Researcher: The target is the UPF0435 protein GTNG_0390 from Geobacillus thermodenitrificans: MDLSKRSAENVEYMIEQLKQKLKVMNFDALKPSHFSEEWYDELKDIYEMVMKRETFSPSEMQAIVEELGNLRKK

The starting binder is an antibody Fv: VH: EVQLVQSGAEVKKPGSSVKVSCKASGYTFFGYGISWVRQAPGQGLEWMGEILIRNGKTYYAQKFQGRVTITADESTSTAYMELSSLRSEDTAVYYCARTEPNRFNGIDYWGQGTLVTVSS VL: NFMLTQPHSVSESPGKTVTISCTRSSGNIGDEYVQWYQQRPGSAPTTVIYRDSQRMSGVPDRFSGSIDSSSNSASLTISGLKTEDEADYYCQSYDLSNSNTVFGGGTKLTVL

Co-folded model of the target and the binder:
């Protein structure tokens, strides 16, 4: 997937991949419809950070989910 | 043209409180955060906390938890940091700084600093 | 909780190249972006490098940032040193586990 292109399709892709990677939570905060293209670059930064890592502590996981929640549309 | 302009220097007695203001201009205030960082004379930078303007959420360094309160007024594009129960070791220059919308990416623009002197 | 350790001071002659290191005590330096701030005497800090290696607008291309996973460190490299580069330099990264920002101790660069 070419994430250099800002699109709703790529937002959905990133959210779905994050849901798979962060499988320790019921993912109410990670619904694609909650995210717009407004914060695309910020979402992509988080996506890339998460996909680079193999493991997360519980506190790290909480911080990631919280920051994703901070990027949701109002 | 991003600017963060802070209130003037203050001299305070131990046990009192100080509230420093930080007026932002040149960008959409709503979309970014504001961090507060202090620097004691001859010392390095010390992060105190931040506020996300978008939702009002605050994060505080453990050292300052319970003594610092960070707020913002979107209508005036102004953030505030209040530090209570002042001690002489709180003498420092206090900086506000703009935090990227993704707070993991850090600070991009800094205010000019506000000297707070705590003396008896 | 991790620390970022920088040398206390470095010095070098005009025209030469200097590298300032920033070593992370635990976890991986590459997990979070590293920023670099410059603080000239008597002035507020300014951001010179963000996201490991990106220069802020107006920062000369003689400033560069890099990450070395094998030494668990970030580096700020300044080539073609000028006397105006004399300043304190701070690295910074985010501590995800504690939801707070960590600064390095700072490095005083003297241009002799």
């Amino acid at each position: 997937m070419d994430l250099s292109k800002r699109s709703a399709e790529n937002v959905e892709y990133m959210i779905e991949q994050l849901k798979q990677k962060l499988k320790v939570m019921n993912f109410d905060a990670l619904k694609p419809s909650h995210f717009s293209e407004e914060w695309y670059d910020e979402l992509k930064d988080i996506y890339e950070m998460v996909m680079k890592r193999e493991t997360f502590s519980p506190s790290e996981m909480q911080a990631i989910v919280e920051e994703l929640g901070n990027l949701r549309k109002k | 043209e991003v600017q963060l302009v802070q209130s003037g220097a203050e001299v305070k007695k131990p046990g009192s409180s100080v509230k420093v203001s930080c007026k932002a201009s040149g960008y959409t205030f709503f979309g970014y955060g504001i961090s507060w960082v202090r620097q004691a004379p001859g010392q390095g930078l010390e992060w105190m906390g931040e506020i996300l303007i978008r939702n009002g959420k605050t994060y505080y360094a453990q050292k300052f938890q319970g003594r610092v309160t960070i707020t913002a007024d979107e209508s005036t594009s102004t953030a505030y940091m209040e530090l209570s129960s002042l001690r002489s070791e709180d003498t420092a220059v206090y900086y506000c700084a703009r935090t990227e919308p993704n707070r993991f990416n850090g600070i991009d623009y800094w205010g000019q600093g506000t000297l707070v002197t705590v003396s008896s | 909780n991790f620390m970022l350790t920088q040398p206390h001071s470095v010095s070098e002659s005009p025209g030469k190249t200097v590298t300032i290191s920033c070593t992370r005590s635990s976890g991986n330096i590459g997990d979070e972006y590293v920023q670099w701030y410059q603080q000239r005497p008597g002035s507020a800090p300014t951001t010179v490098i963000y996201r490991d290696s990106q220069r802020m607008s107006g920062v000369p291309d003689r400033f560069s940032g890099s990450i070395d996973s094998s030494s668990n460190s970030a580096s700020l490299t300044i080539s073609g040193l000028k006397t105006e580069d004399e300043a304190d330099y701070y690295c910074q990264s985010y501590d995800l586990s504690n939801s707070n920002t960590v600064f390095g101790g700072g490095t005083k660069l003297t241009v002799l």

Where do they meet?

Modeller: On a mostly helical surface, where acidic E42, D45, E60, E66 and E67 accompany nonpolar W39, I46, M49, A63 and I64, along with N70 and a few basic residues. Target residues have no prefix, binder residues take H: or L: for the heavy or light chain, and numbering is sequential along each chain. All structures and binding outcomes here are computed rather than measured.

Researcher: H:F104 rests against M49 and E67, and L:D31 forms a salt bridge with R53. Would H:F104N+L:D31Q be a step backward?

Modeller: Yes, predicted binding worsens, so the starting design remains the running best. No reliable pose emerges. Losing either a nonpolar ring or a charge pair could be responsible.

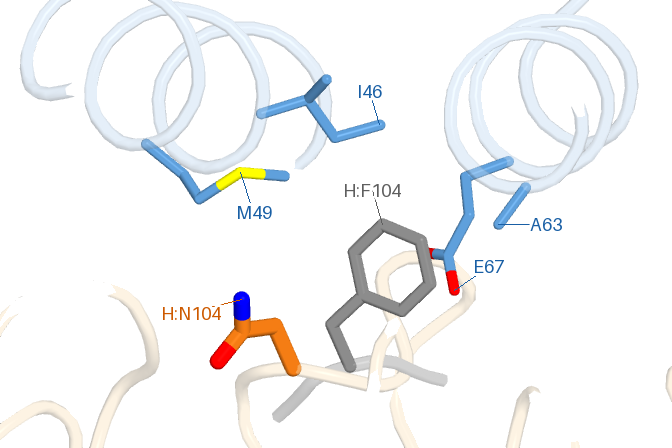
H:F104N near I46, M49, A63 and E67, with the old side chain gray, the new one orange and target residues blue. Each close-up shows one of several predicted models, with close polar atoms joined by dashes; the description keeps to bonds found in a majority of the models.

Researcher: H:L52 touches N70, and H:K57 pairs with E66. Would H:L52Q+H:K57Y be expected to raise or lower binding?

Modeller: Lower it, probably. The binder's placement is uncertain, so contacts cannot explain the result.

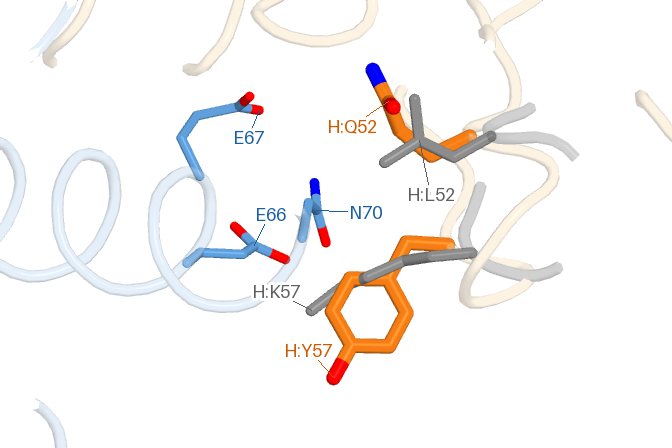
H:L52Q+H:K57Y beside E66, E67 and N70.

Researcher: H:R103 hydrogen-bonds to E67 through its backbone, L:R51 pairs with D45, and L:L96 lies against E60, A63 and I64. Does H:R103Y+L:R51N+L:L96R bind less well than the running best?

Modeller: Yes, less well in the prediction, with no dependable pose. Removing positive charges near acids may hurt, as may putting one against a nonpolar patch.

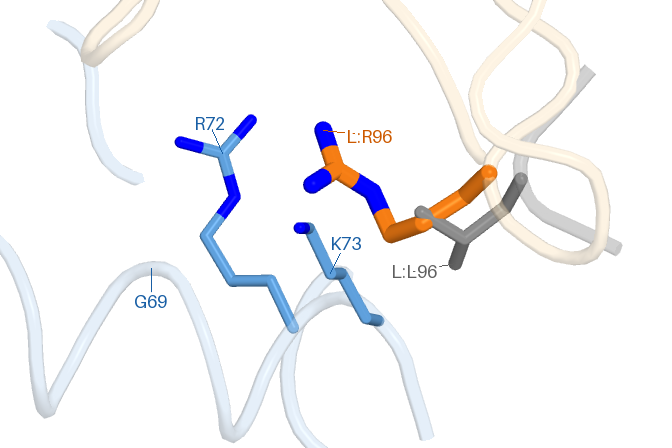
L:L96R with G69, R72 and K73, the old binder laid onto the new pose.

Researcher: H:N102 contacts E42 and I46, while H:N105 hydrogen-bonds to D45. So if I introduce H:N102T+H:N105G, does binding go down?

Modeller: Yes, predicted binding probably drops. The geometry is unresolved, but glycine has no side chain to bond with D45 and may loosen the loop.

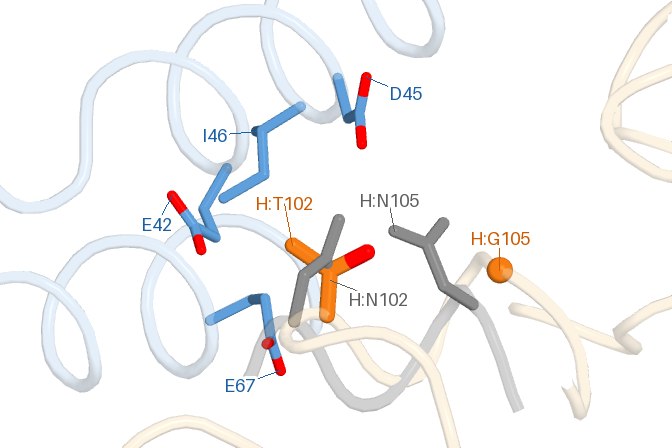
H:N102T+H:N105G among E42, D45, I46 and E67.

Researcher: H:F30 touches K74, and H:P101 sits against W39 and E42. Would H:F30Y+H:P101D count as affinity-maturing?

Modeller: No, it erodes predicted affinity. There is no trustworthy pose, though aspartate beside E42 would plausibly be repelled.

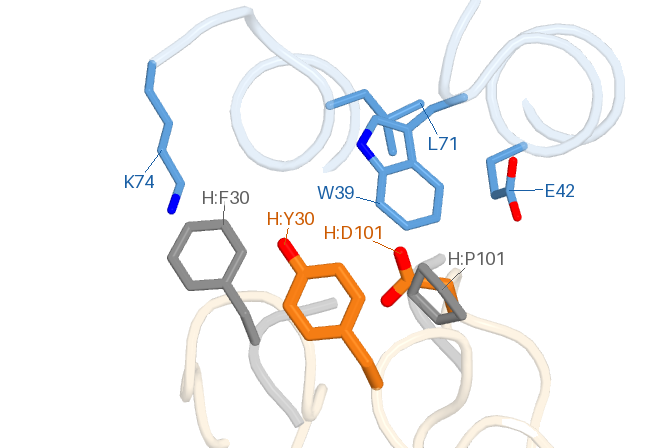
H:F30Y+H:P101D with W39, E42, L71 and K74.

Researcher: H:R54 contacts W39 and K74 and bonds to the N70 backbone, H:F104 meets M49 and E67, and L:S99 grazes A63. How is binding affected by H:R54Q+H:F104H+L:S99V?

Modeller: Negatively, by prediction, and the binder finds no convincing placement. Losing arginine's reach or making the H:104 ring more polar could contribute, but the effects cannot be separated.

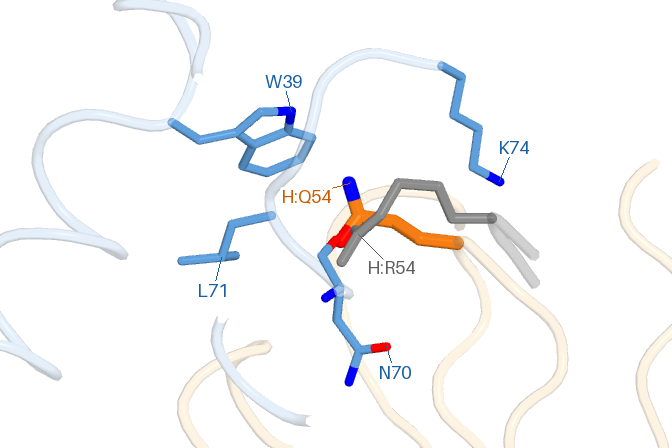
H:R54Q beside W39, N70, L71 and K74.

Researcher: H:N102 lies against E42 and I46, and H:R103 against E67. Would H:N102K+H:R103Y set the binder back?

Modeller: Yes, modelled binding worsens. The pose is too uncertain to interpret, although lysine may be too long for H:102 and tyrosine removes a charge near E67.

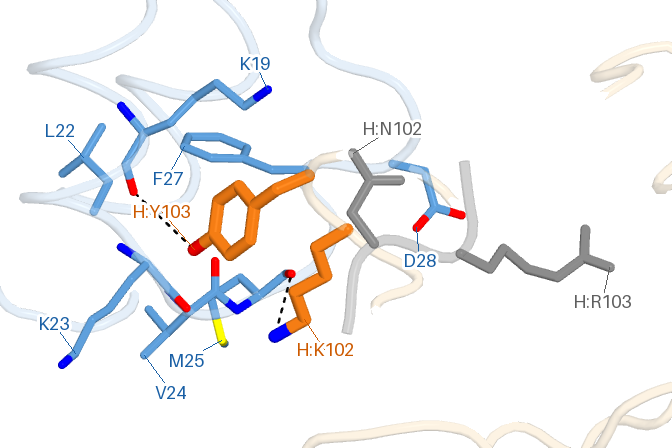
H:N102K+H:R103Y with K19, L22, K23, M25 and F27, the old binder laid onto the new pose.

Researcher: H:K57 has its salt bridge to E66, and L:S99 only brushes A63. Should H:K57Q+L:S99E raise or lower binding?

Modeller: Neither; predicted binding is about unchanged, and the starting design stays. H:Q57 skims E66 and N70, while L:E99 rests on A63 with its charge close to E66. New packing, including L:S97 against E60, may offset the poorer charge match.

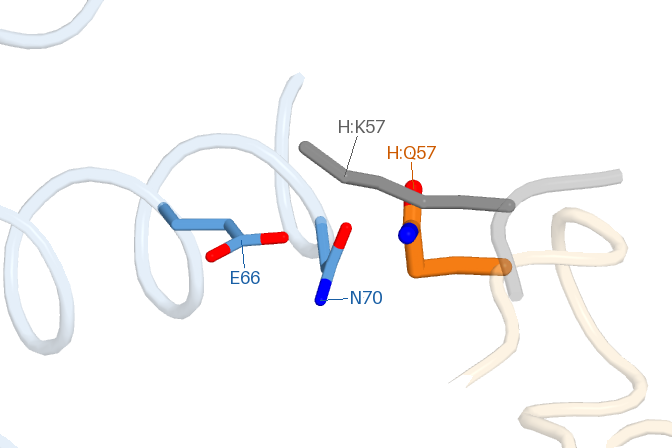
H:K57Q next to E66 and N70.

Researcher: H:G31 scarcely reaches W39, H:N102 contacts E42 and I46, and L:S99 grazes A63. Does H:G31R+H:N102T+L:S99R bind less well than the running best?

Modeller: No, it is predicted to bind far better and becomes the running best. H:R31 lies against W39, bonds to the E38 backbone and forms a salt bridge with E42. H:T102 bonds to the E42 backbone and touches D45 and I46, while L:R99 meets A63 and pairs with E66.

Some contacts with K74 and the H:R103 backbone bond disappear. Arginines reaching separate acids probably outweigh that, though no substitution can take sole credit. H:N102T also appears in a probable loser above, so its company seems to matter.

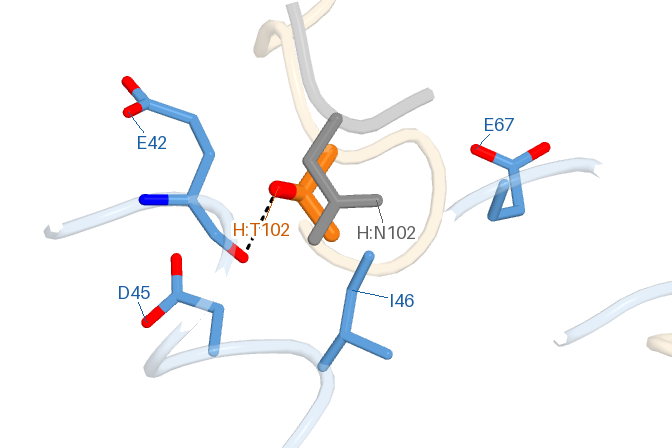
H:N102T among E42, D45, I46 and E67.

Researcher: H:R103 now forms a salt bridge with E67, and L:L96 covers E60, A63 and I64. If I introduce H:R103H+L:L96F, does binding go down?

Modeller: Yes, it drops in the prediction. H:H103 hydrogen-bonds to E67, and L:F96 touches M49, A63, I64 and E67. However, the E67 salt bridge goes, as do the links from H:K57 to E66 and H:Y59 to N70. The new packing apparently fails to repay those losses.

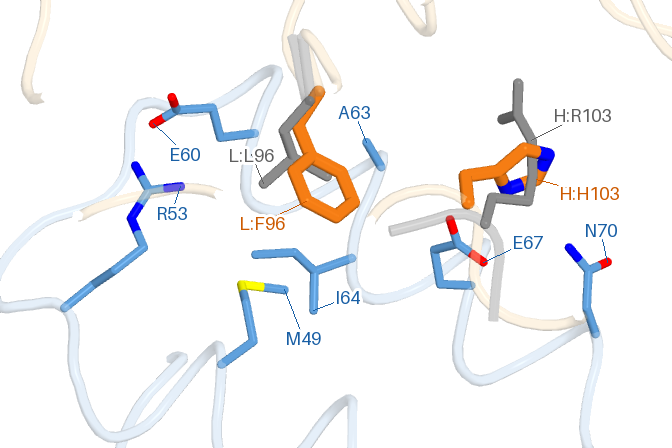
H:R103H+L:L96F with M49, E60, A63, I64 and E67.

Researcher: H:Y59 hydrogen-bonds to E66 and N70, and L:R99 touches A63 and pairs with E66. Would H:Y59N+L:R99N mature affinity?

Modeller: No, computed affinity erodes. H:N59 makes no lasting contact, and L:N99 only brushes A63 and E66. Both asparagines seem too short to hold E66.

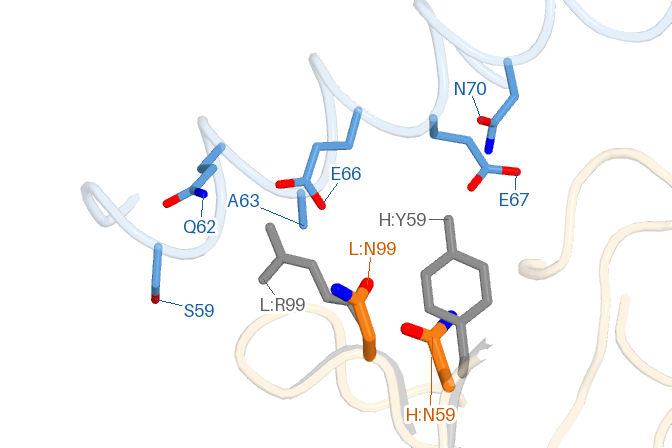
H:Y59N+L:R99N near Q62, A63, E66 and N70.

Researcher: H:P101 touches E42, and L:E32 forms a salt bridge with R53. How is binding affected by H:P101K+L:E32Q?

Modeller: Positively, in the prediction, making this the running best. H:K101 lightly contacts D41, E42 and D45, and L:Q32 settles against M49, although the L:32 and H:K57 salt bridges are lost. Lysine may suit that acidic cluster even without a tight pairing, which fits the earlier loss with aspartate there.

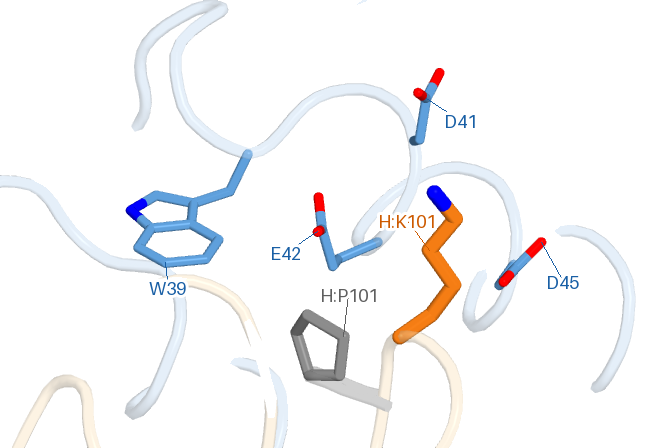
H:P101K beside W39, D41, E42 and D45.

Researcher: H:N105 now only grazes D45, while L:Y94 and L:T101 have no stable target contact. Would H:N105S+L:Y94F+L:T101P be a step backward?

Modeller: No, a predicted step forward, and all three carry on. H:S105 hydrogen-bonds to D45, H:R103 trades its E67 salt bridge for a backbone bond, and L:R99 loses a bond to S59. Serine may fit D45 more comfortably. The new light-chain residues remain off the target, so any contribution from them is presumably indirect.

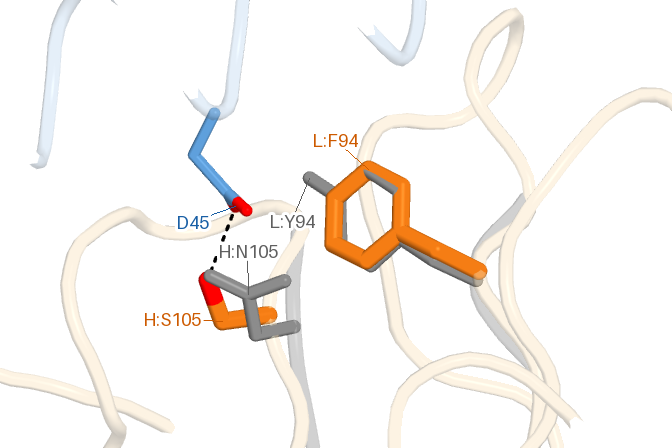
H:N105S+L:Y94F shown with D45.

Researcher: H:F30 now leans on W39, and H:E100 makes no lasting target contact. Would you expect H:F30Y+H:E100I to raise or lower binding?

Modeller: Neither; computed binding is about level, so the variant is set aside. H:Y30 keeps the W39 contact and H:I100 stays unengaged, which may be why little changes.

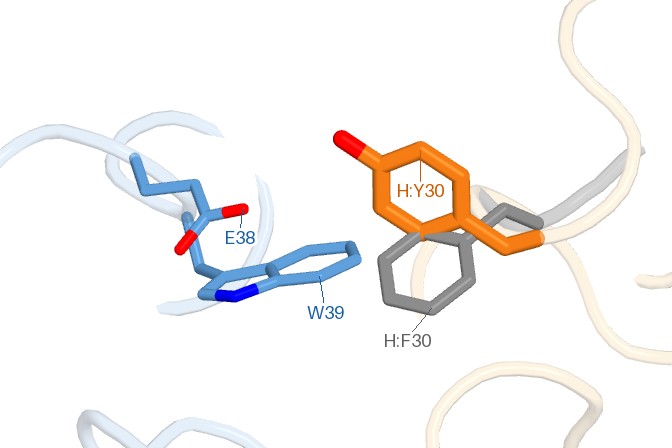
H:F30Y beside E38 and W39.

Researcher: H:F104 spans I46, M49, I64 and E67, and L:R51 pairs with D45 and E48. Does H:F104V+L:R51K bind less well?

Modeller: No, about as well by prediction, and the running best stands. H:V104 touches only M49, but L:K51 preserves the charge pairs, and salt bridges return from H:K57 to E66 and H:R103 to E67. These may compensate for the smaller nonpolar surface.

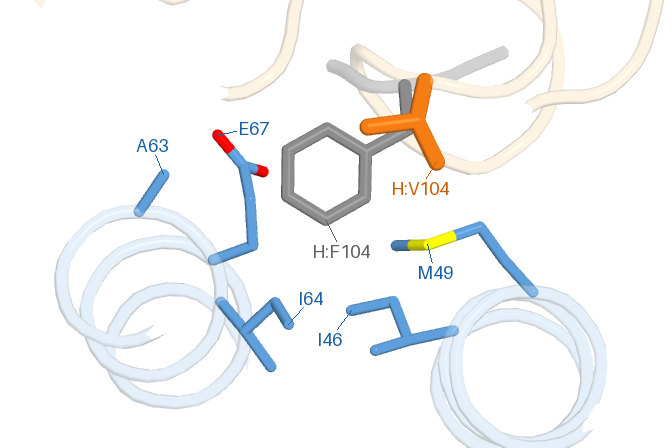
H:F104V among I46, M49, A63, I64 and E67.

Researcher: H:R31 engages E38, W39 and E42, H:N55 bonds to N70, and L:L96 covers E60, A63 and I64. If I introduce H:R31F+H:N55W+L:L96Y, does binding go down?

Modeller: Yes, predicted binding drops sharply. H:F31 retains only W39, H:W55 lies against W39, N70 and L71, and L:Y96 adds M49 and a hydrogen bond to E67. The E42 salt bridge vanishes, and N70 loses its hydrogen bonds with H:55, H:R54 and H:Y59. Aromatic bulk probably disrupts polar interactions that it cannot replace.

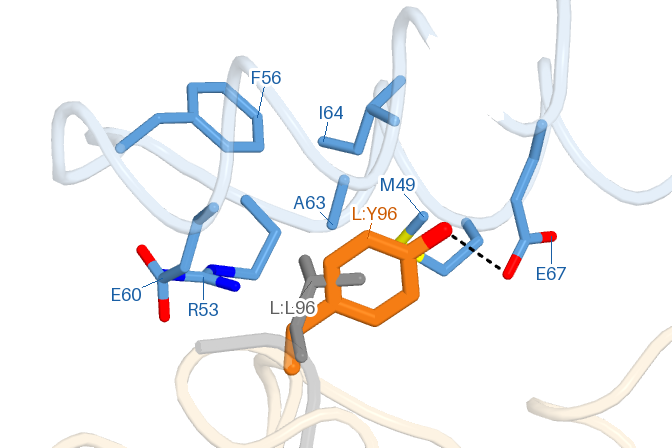
L:L96Y with M49, E60, A63, I64 and E67.

Researcher: H:F30 rests on W39, and H:Y32 has no persistent target contact. Would H:F30Y+H:Y32H be affinity-maturing?

Modeller: Yes, predicted affinity improves slightly, and this becomes the running best. H:Y30 still meets W39, H:H32 stays unengaged, and L:R51 loses its pairing with E48. The contacts do not explain the gain.

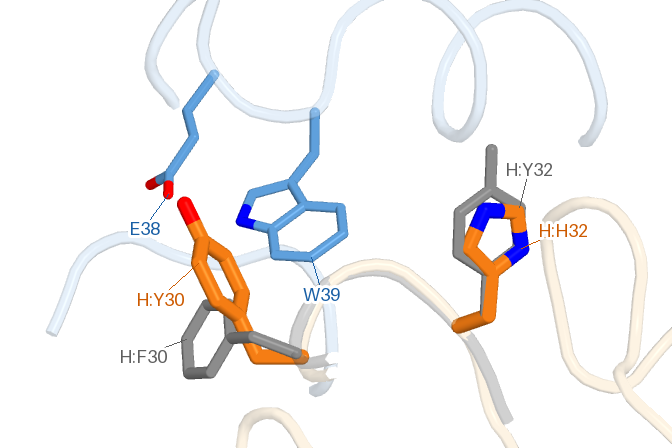
H:F30Y+H:Y32H near E38 and W39.

Researcher: H:F104 covers I46, M49, I64 and E67, and L:R51 pairs with D45. L:R99 bonds to the S59 backbone, touches Q62 and A63, and pairs with E66. How is binding affected by H:F104E+L:R51Y+L:R99I?

Modeller: Negatively, as modelled. H:E104 touches M49 but brings negative charge against E67, L:Y51 offers D45 only a hydrogen bond, and L:I99 keeps just A63. A poorer charge match is the likely cause, despite salt bridges regained by H:K57 and H:R103.

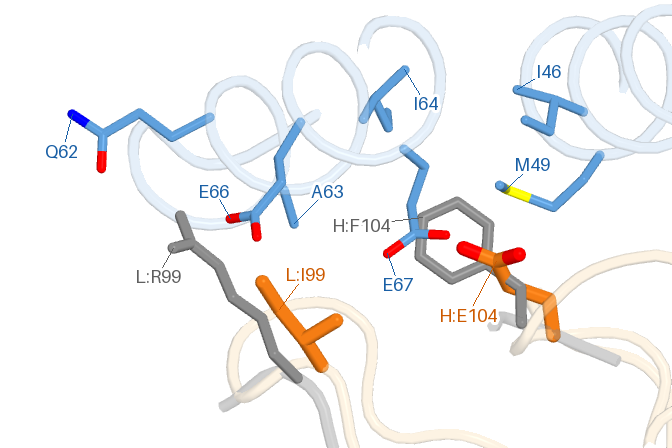
H:F104E+L:R99I with I46, M49, Q62, A63, E66 and E67.

Researcher: Which design is best overall?

Modeller: The one carrying H:F30Y+H:G31R+H:Y32H+H:P101K+H:N102T+H:N105S and L:E32Q+L:Y94F+L:S99R+L:T101P. It is predicted to bind far better than the start, with a confidently modelled interface.

Its sequence is: VH: EVQLVQSGAEVKKPGSSVKVSCKASGYTFYRHGISWVRQAPGQGLEWMGEILIRNGKTYYAQKFQGRVTITADESTSTAYMELSSLRSEDTAVYYCARTEKTRFSGIDYWGQGTLVTVSS VL: NFMLTQPHSVSESPGKTVTISCTRSSGNIGDQYVQWYQQRPGSAPTTVIYRDSQRMSGVPDRFSGSIDSSSNSASLTISGLKTEDEADYYCQSFDLSNRNPVFGGGTKLTVL

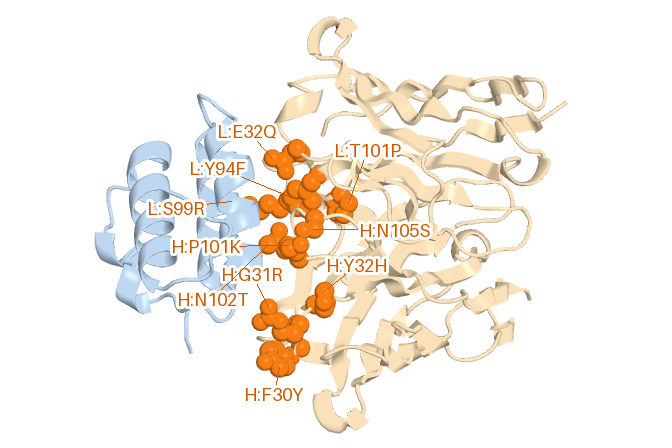
The whole final complex, with the target pale blue, the binder pale orange and side chains that differ from the start as orange spheres.

Researcher: What does this target want from a binder?

Modeller: The predictions favor long, positive side chains facing its acids: arginine at H:31 for E42 and at L:99 for E66, lysine at H:101 near D41, E42 and D45, and arginine or lysine at L:51 for D45. Small hydroxyl-bearing residues suit H:102 and H:105. The patch around I46, M49, A63 and I64 favors nonpolar partners, with phenylalanine or valine at H:104 and leucine at L:96, while W39 accepts phenylalanine or tyrosine at H:30.

They also favor keeping H:R103 against E67, and H:R54, H:N55 and H:Y59 around N70. Not every salt bridge is needed, since those from H:K57 and L:E32 disappear in an improving variant.

They argue against acids at H:101 or H:104, polar replacements at H:104, lysine at H:102, larger residues at L:96, and trading hydrogen bonds to N70 for aromatic bulk. Every variant combines substitutions, so each single-position preference remains an inference.